The target is a glutaredoxin domain-containing protein from Bacteria candidate phyla.

Target sequence, possibly a single domain: MEHKITIYSTSTCPSCKMLKAYLQEKGFGYENKDVGEDAKAREEMIAKNGGLLSTPTVEIDGKIIVGFDKEKVDVLLGVK

Starting antibody Fv, numbered sequentially along each chain: VH: EVQLVESGGGLVQPGGSLRLSCAASGFTYSSLYFHWVRQAPGKGLEWVASIDPDTGATSYADSVKGRFTISADTSKNTAYLQMNSLRAEDTAVYYCARDGFYPGILAIILEYWGQGTLVTVSS VL: DIQMTQSPSSLSASVGDRVTITCRASQSIRSNLAWYQQKPGKAPKLLIYSASTLYSGVPSRFSGSRSGTDFTLTISSLQPEDFATYYCQQAYSIRTTFGQGTKVEIK

A model of the two together, with the target as the first chain:
Amino acid sequence: MEHKITIYSTSTCPSCKMLKAYLQEKGFGYENKDVGEDAKAREEMIAKNGGLLSTPTVEIDGKIIVGFDKEKVDVLLGVK
Amino acid sequence: EVQLVESGGGLVQPGGSLRLSCAASGFTYSSLYFHWVRQAPGKGLEWVASIDPDTGATSYADSVKGRFTISADTSKNTAYLQMNSLRAEDTAVYYCARDGFYPGILAIILEYWGQGTLVTVSS
Amino acid sequence: DIQMTQSPSSLSASVGDRVTITCRASQSIRSNLAWYQQKPGKAPKLLIYSASTLYSGVPSRFSGSRSGTDFTLTISSLQPEDFATYYCQQAYSIRTTFGQGTKVEIK
Repeated sequence: MEHKITIYSTSTCPSCKMLKAYLQEKGFGYENKDVGEDAKAREEMIAKNGGLLSTPTVEIDGKIIVGFDKEKVDVLLGVK
Repeated sequence: EVQLVESGGGLVQPGGSLRLSCAASGFTYSSLYFHWVRQAPGKGLEWVASIDPDTGATSYADSVKGRFTISADTSKNTAYLQMNSLRAEDTAVYYCARDGFYPGILAIILEYWGQGTLVTVSS
Repeated sequence: DIQMTQSPSSLSASVGDRVTITCRASQSIRSNLAWYQQKPGKAPKLLIYSASTLYSGVPSRFSGSRSGTDFTLTISSLQPEDFATYYCQQAYSIRTTFGQGTKVEIK
């Protein structure tokens, strides 16, 4: 099943790198938005996650997860 | 040299209005948020409002929402706080503050502060 | 909003004392906490950011630590210029919030 995945991240975020690596390992595509360099992406993230300056923030099919919560990611992606 | 200079404070009656200004100079990174933080006499610090000057996105404390409006003029590197329907509890020193630039850190770190401007709401 | 509960509200101490001030967040803020010092009639000054990183020019007698949602500011040997009010601030949300403050007074 194809999913729409957007990751809000910064280049120095270890959890962001882990999330991206996990999704790549499982074969899921995603769009990355760099909130450290792109003010519009930063405000987009803040509007979706309730005002938190927290990366990663990931949107999966319209659902928002703050942080790399593997259990929640797996549920939304039908992995387990 | 980085500076923040507030102006526009004064004495006003309840129900009145004031407009505060915060003129910023010497900043290398113009993308930094502007913040207003107030302190009532003998009391602690209370965040009031913030604006992203690049996008115009704003946030307000519940105590002022609907009465105060923050805005920015990027050509003048200046932020404003329009205060309407003022109440006695709005009496405070109003500080302008700005984030520091910390590459790789996404946080509201209030490195820069003005000296404050006093707003007194008195009948 | 994220509430910051700071304690004590005031304390009396002598020069040379070790002083500890605590702040508790109502939810996880990771390490996104800052400490400020304020003297009467002056704007606050940044002391510590990211829970434990000293801001440039701040004396090494100041330190910060985190345990979960509990944060501590420590002054290892209080100096005359350290008598001030101290505030914690969560830097995690755009709707930033402060603790109530701790006034450190001369004994």

All structures and binding outcomes here are computed predictions, not measurements.

## Candidate 1: heavy 55

Problem: Heavy T55, in CDR-H2, rests against target helix residues A39, K40 and E43. What does T to K at position 55 do?

Solution: Predicted affinity is lower, so the starting design remains the parent, the best design so far. No reliable pose emerges. Lysine may be too long for a spot so close to the helix.

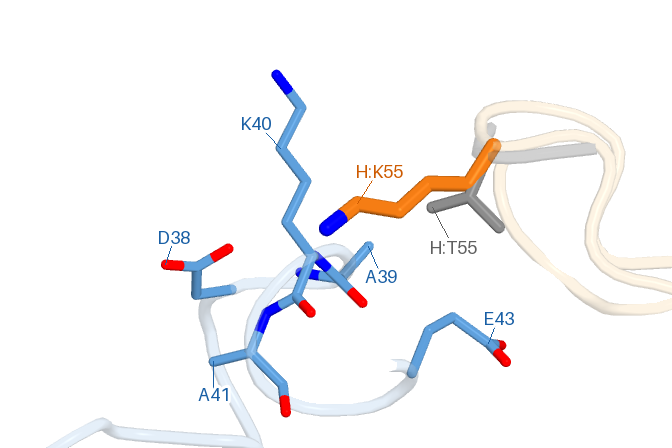
Heavy T to K at position 55, overlaid on the parent's pose, with the old side chain gray, the new one orange and target A39, K40 and E43 blue. Dashes in these pictures mark polar contacts in a single prediction; a bond that most other predictions lack is treated as absent in the text.

## Candidate 2: heavy 33

Problem: Heavy Y33, in CDR-H1, hydrogen-bonds to target E43. How does Y to F at position 33 fare?

Solution: It ranks lower, and tyrosine stays. The pose is uncertain, but phenylalanine lacks only the hydroxyl, which suggests that the bond to the target's carboxylate matters.

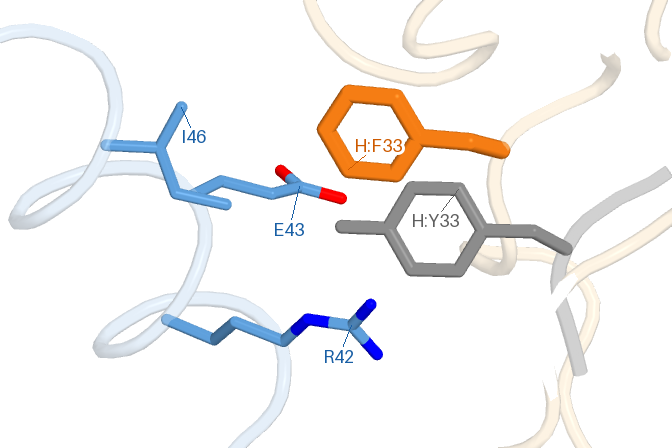
Heavy Y to F at position 33, with target R42, E43 and I46.

## Candidate 3: heavy 55

Problem: Heavy T55 lies against target A39, K40 and E43. What follows from T to N at position 55?

Solution: The candidate is expected to be a weaker binder and is dropped. It cannot be placed with confidence. Asparagine is also polar, but probably fits the helix less well than compact, branched threonine.

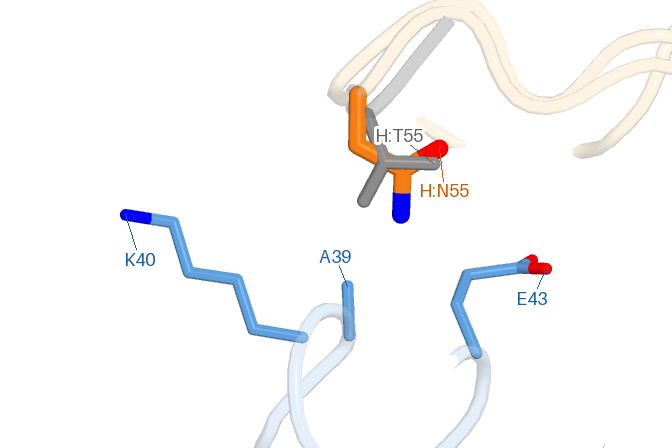
Heavy T to N at position 55, overlaid on the parent's pose, with target A39, K40 and E43.

## Candidate 4: light 95

Problem: Light R95, in CDR-L3, has no consistent contact with the target. What does R to Y at position 95 do?

Solution: It ranks higher and becomes the parent. The tyrosine grazes target G50 and G51, while heavy T55 loses its packing against target K40. A ring may suit the exposed backbone of these glycines, though such faint contact explains little.

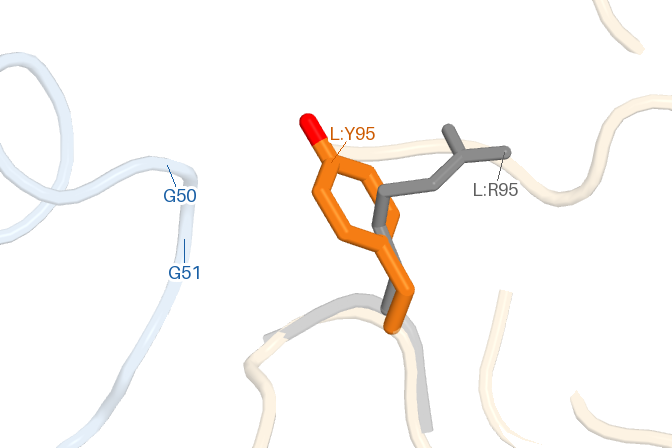
Light R to Y at position 95, with target G50 and G51.

## Candidate 5: light 92

Problem: Light Y92, in CDR-L3, lies against target L52 and S54 and shares a backbone hydrogen bond with target L53. How does Y to K at position 92 compare?

Solution: Predicted affinity is far lower, and the parent stands. No dependable pose is found. A flexible, charged chain probably cannot replace a flat ring on this target loop.

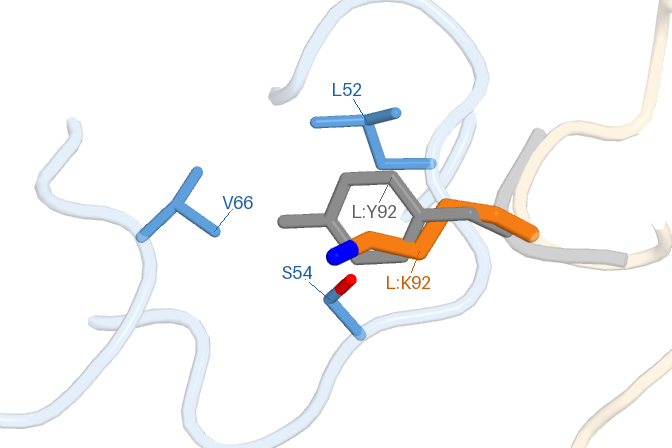
Light Y to K at position 92, with target L52, S54 and V66.

## Candidate 6: heavy 55

Problem: In the current parent, heavy T55 sits against target A39. What comes of T to S at position 55?

Solution: The swap ranks lower and is not kept. Serine only brushes target E43, although light I94 gains contact with target L53. Since the hydroxyl remains, the likely loss is the packing supplied by threonine's methyl group.

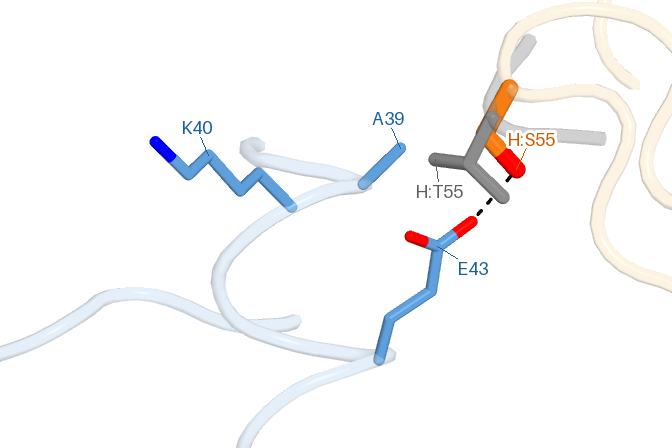
Heavy T to S at position 55, with target A39, K40 and E43.

## Candidate 7: light 95

Problem: Light Y95 grazes target G50 and G51. What is the effect of Y to H at position 95?

Solution: A weaker binder is expected, so tyrosine stays. The pose is unresolved, leaving the cause unclear, though the smaller, more polar ring may sit less well beside the glycines.

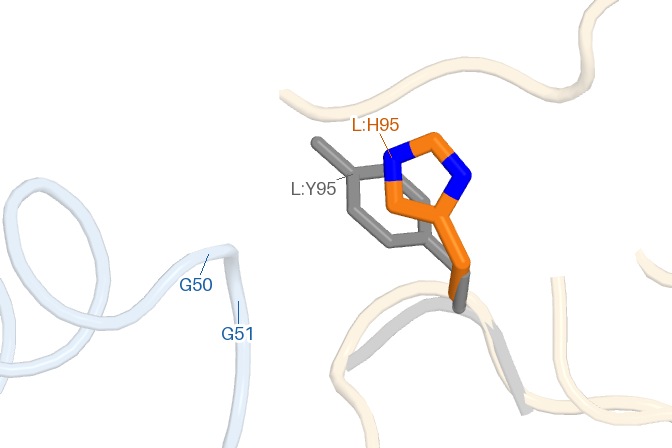
Light Y to H at position 95, with target G50 and G51.

## Candidate 8: light 92

Problem: Light Y92 covers target L52 and S54, and its backbone bonds to that of target L53. How does Y to V at position 92 fare?

Solution: It ranks far lower and is discarded. There is no trustworthy pose. Valine is hydrophobic but short, so this position seems to need more reach or a flatter shape.

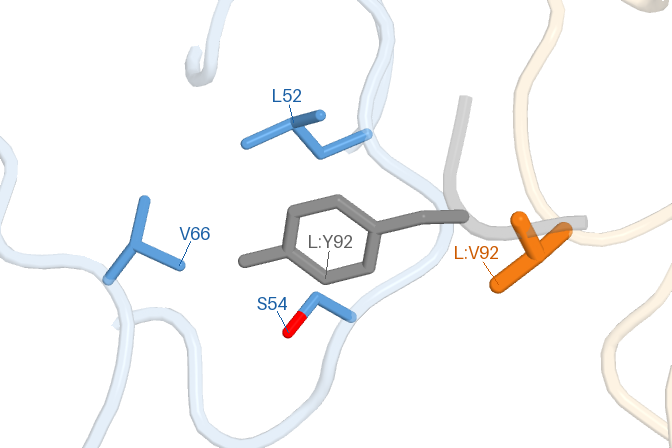
Light Y to V at position 92, with target L52, S54 and V66.

## Candidate 9: heavy 32

Problem: Heavy L32, in CDR-H1, makes no lasting target contact. What does L to S at position 32 do?

Solution: Predicted affinity is about the same, and the parent is retained. Serine makes no stable contact either, while light I94 picks up packing against target L53. Leucine apparently contributes little here.

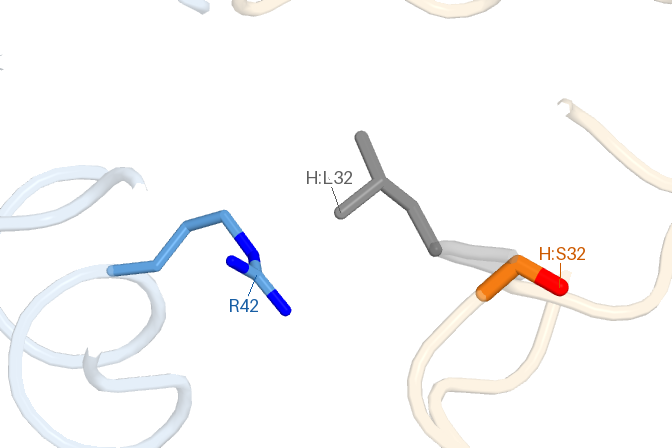
Heavy L to S at position 32, with target R42.

## Candidate 10: light 93

Problem: Light S93, in CDR-L3, hydrogen-bonds to the backbone of target G51. What follows from S to D at position 93?

Solution: The candidate is expected to be a much weaker binder, so serine stays. Its placement is uncertain. Aspartate normally cannot donate a hydrogen bond as serine does, and its charge may be unwelcome beside a backbone carbonyl.

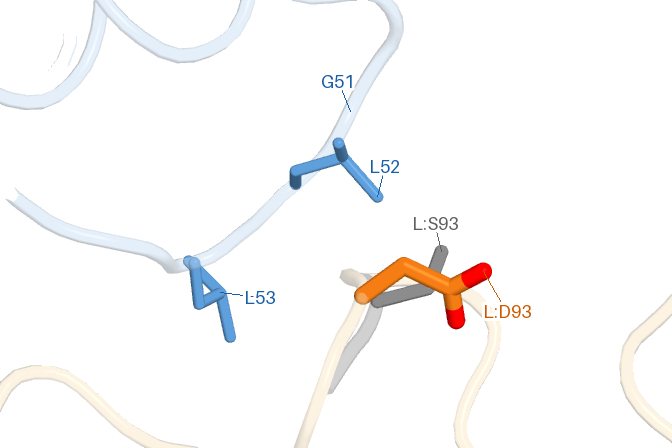
Light S to D at position 93, with target G51, L52 and L53.

## Candidate 11: heavy 54

Problem: Heavy D54, in CDR-H2, only just reaches target A39. How does D to E at position 54 compare?

Solution: Predicted affinity is higher, and the swap joins light Y95 in the parent. Glutamate settles against target A39. The charge is unchanged, so the extra methylene probably helps by reaching the helix.

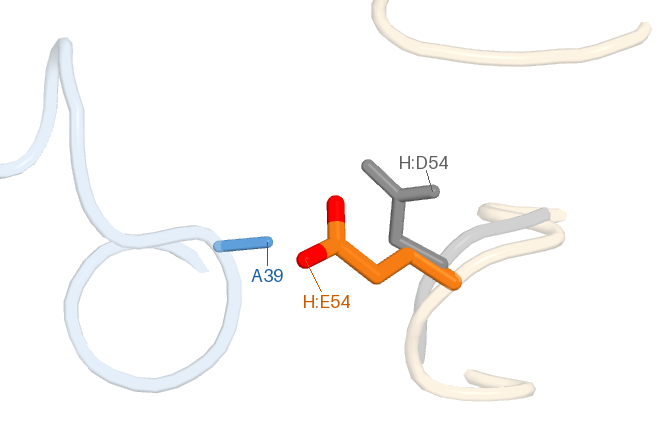
Heavy D to E at position 54, with target A39.

## Candidate 12: heavy 106

Problem: Heavy L106, in CDR-H3, makes a hydrophobic contact with target L53. What comes of L to W at position 106?

Solution: It ranks far lower, and leucine is kept. No convincing pose appears. The bulky indole is probably too large for the space that leucine fills.

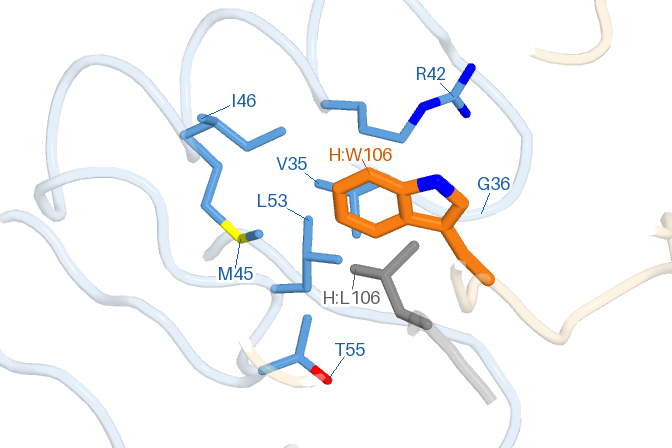
Heavy L to W at position 106, with target V35, R42, M45, I46 and L53.

## Candidate 13: light 92

Problem: Light Y92 rests on target L52 and S54, hydrogen-bonds to that serine, and pairs backbones with target L53. What does Y to H at position 92 do?

Solution: The ranking hardly moves, and the parent keeps tyrosine. Histidine retains only the backbone bond, but light R30 gains a hydrogen bond to the backbone of target T55, and light Y95 settles against target G51. These gains may offset the losses. Set beside lysine and valine, histidine suggests that an aromatic ring is what matters.

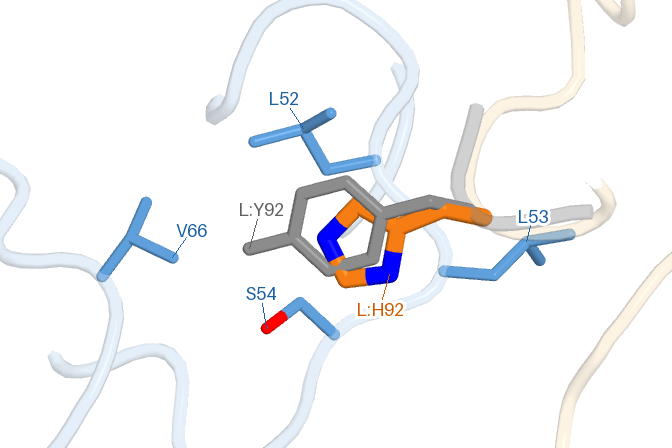
Light Y to H at position 92, with target L52, L53, S54 and V66.

## Candidate 14: light 94

Problem: Light I94, in CDR-L3, nestles against target I46 and G51 and shares a backbone hydrogen bond with that glycine. How does I to L at position 94 fare?

Solution: Predicted affinity is much lower, so isoleucine stays. Leucine keeps the backbone bond but loses both packing contacts. The two are the same size, so the fit likely depends on where the side chain branches.

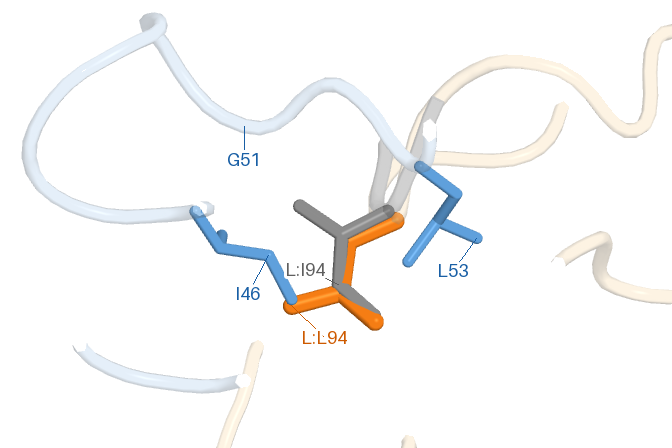
Light I to L at position 94, with target I46, G51 and L53.

## Candidate 15: heavy 32

Problem: In the current parent, heavy L32 brushes target R42. What is the effect of L to Y at position 32?

Solution: This candidate ranks lower and is set aside. Tyrosine skims target G36 and R42, and heavy G104 gains a backbone hydrogen bond to target T12, but light Y92 loses its bond to target S54. The larger side chain may shift the antibody at the light chain's expense.

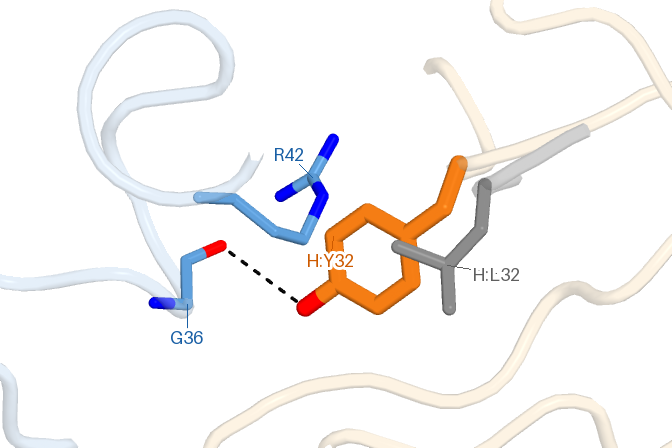
Heavy L to Y at position 32, with target G36 and R42.

## Candidate 16: heavy 52

Problem: Heavy D52, in CDR-H2, forms a salt bridge with target R42. What follows from D to S at position 52?

Solution: The candidate is expected to be a stronger binder and becomes the parent. The salt bridge is gone, and serine only grazes target E43. However, heavy Y33 now hydrogen-bonds to that glutamate, and both heavy Y33 and T55 pack against it. Heavy D52 lies near target E43 in the starting design, so relief of charge repulsion plausibly outweighs the lost bridge.

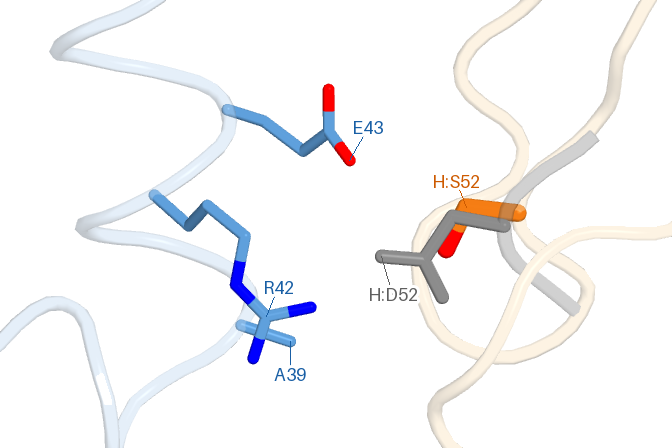
Heavy D to S at position 52, with target A39, R42 and E43.

## Candidate 17: light 95

Problem: Light Y95 makes faint contact with target G50 and G51. How does Y to R at position 95, restoring the starting residue, compare?

Solution: Predicted affinity is essentially unchanged, and the parent keeps tyrosine. Arginine again finds no consistent contact. Tyrosine's earlier advantage may depend on the rest of the design, but the contacts do not show why.

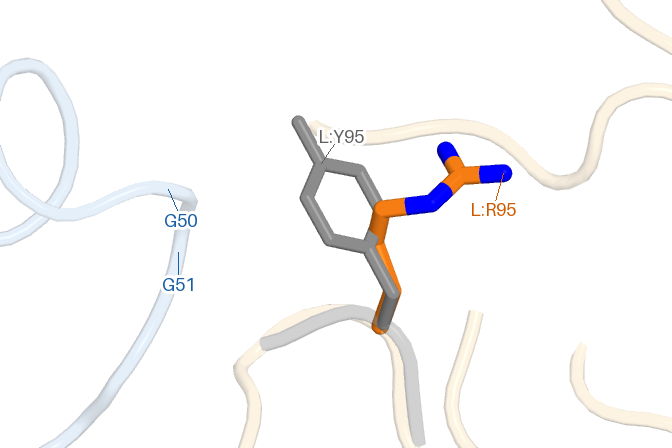
Light Y to R at position 95, with target G50 and G51.

## What the predictions favor

The best design is candidate 16, which combines light R to Y at position 95, heavy D to E at position 54 and heavy D to S at position 52. It ranks far higher than the start, and its interface is predicted with moderate confidence.

Final sequence: VH: EVQLVESGGGLVQPGGSLRLSCAASGFTYSSLYFHWVRQAPGKGLEWVASISPETGATSYADSVKGRFTISADTSKNTAYLQMNSLRAEDTAVYYCARDGFYPGILAIILEYWGQGTLVTVSS VL: DIQMTQSPSSLSASVGDRVTITCRASQSIRSNLAWYQQKPGKAPKLLIYSASTLYSGVPSRFSGSRSGTDFTLTISSLQPEDFATYYCQQAYSIYTTFGQGTKVEIK

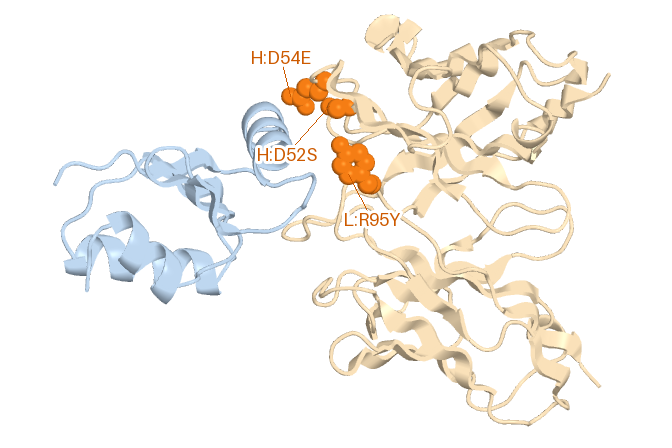
The final complex, with the target pale blue, the binder pale orange and the side chains that differ from the start as orange spheres.

Along the target loop from G51 to S54, the predictions favor backbone hydrogen bonds supported by closely fitting side chains: an aromatic ring at light 92, a small hydrogen-bond donor at light 93 and isoleucine at light 94. Heavy L106 and I108 supply hydrophobic contact with target L53, and light R30 bonds to target S54 and the backbone of target T55. The largest predicted losses come in this region, from lysine or valine at light 92, aspartate at light 93, leucine at light 94 and tryptophan at heavy 106.

At the target helix bearing A39 and E43, the predictions favor tyrosine with its hydroxyl at heavy 33, glutamate's reach at heavy 54, and threonine over lysine, asparagine or serine at heavy 55, with heavy A57 also resting on target E43. At heavy 52 they prefer small, neutral serine to aspartate, even at the cost of a salt bridge. The edges are more tolerant, although tyrosine at heavy 32 and histidine at light 95 are disfavored.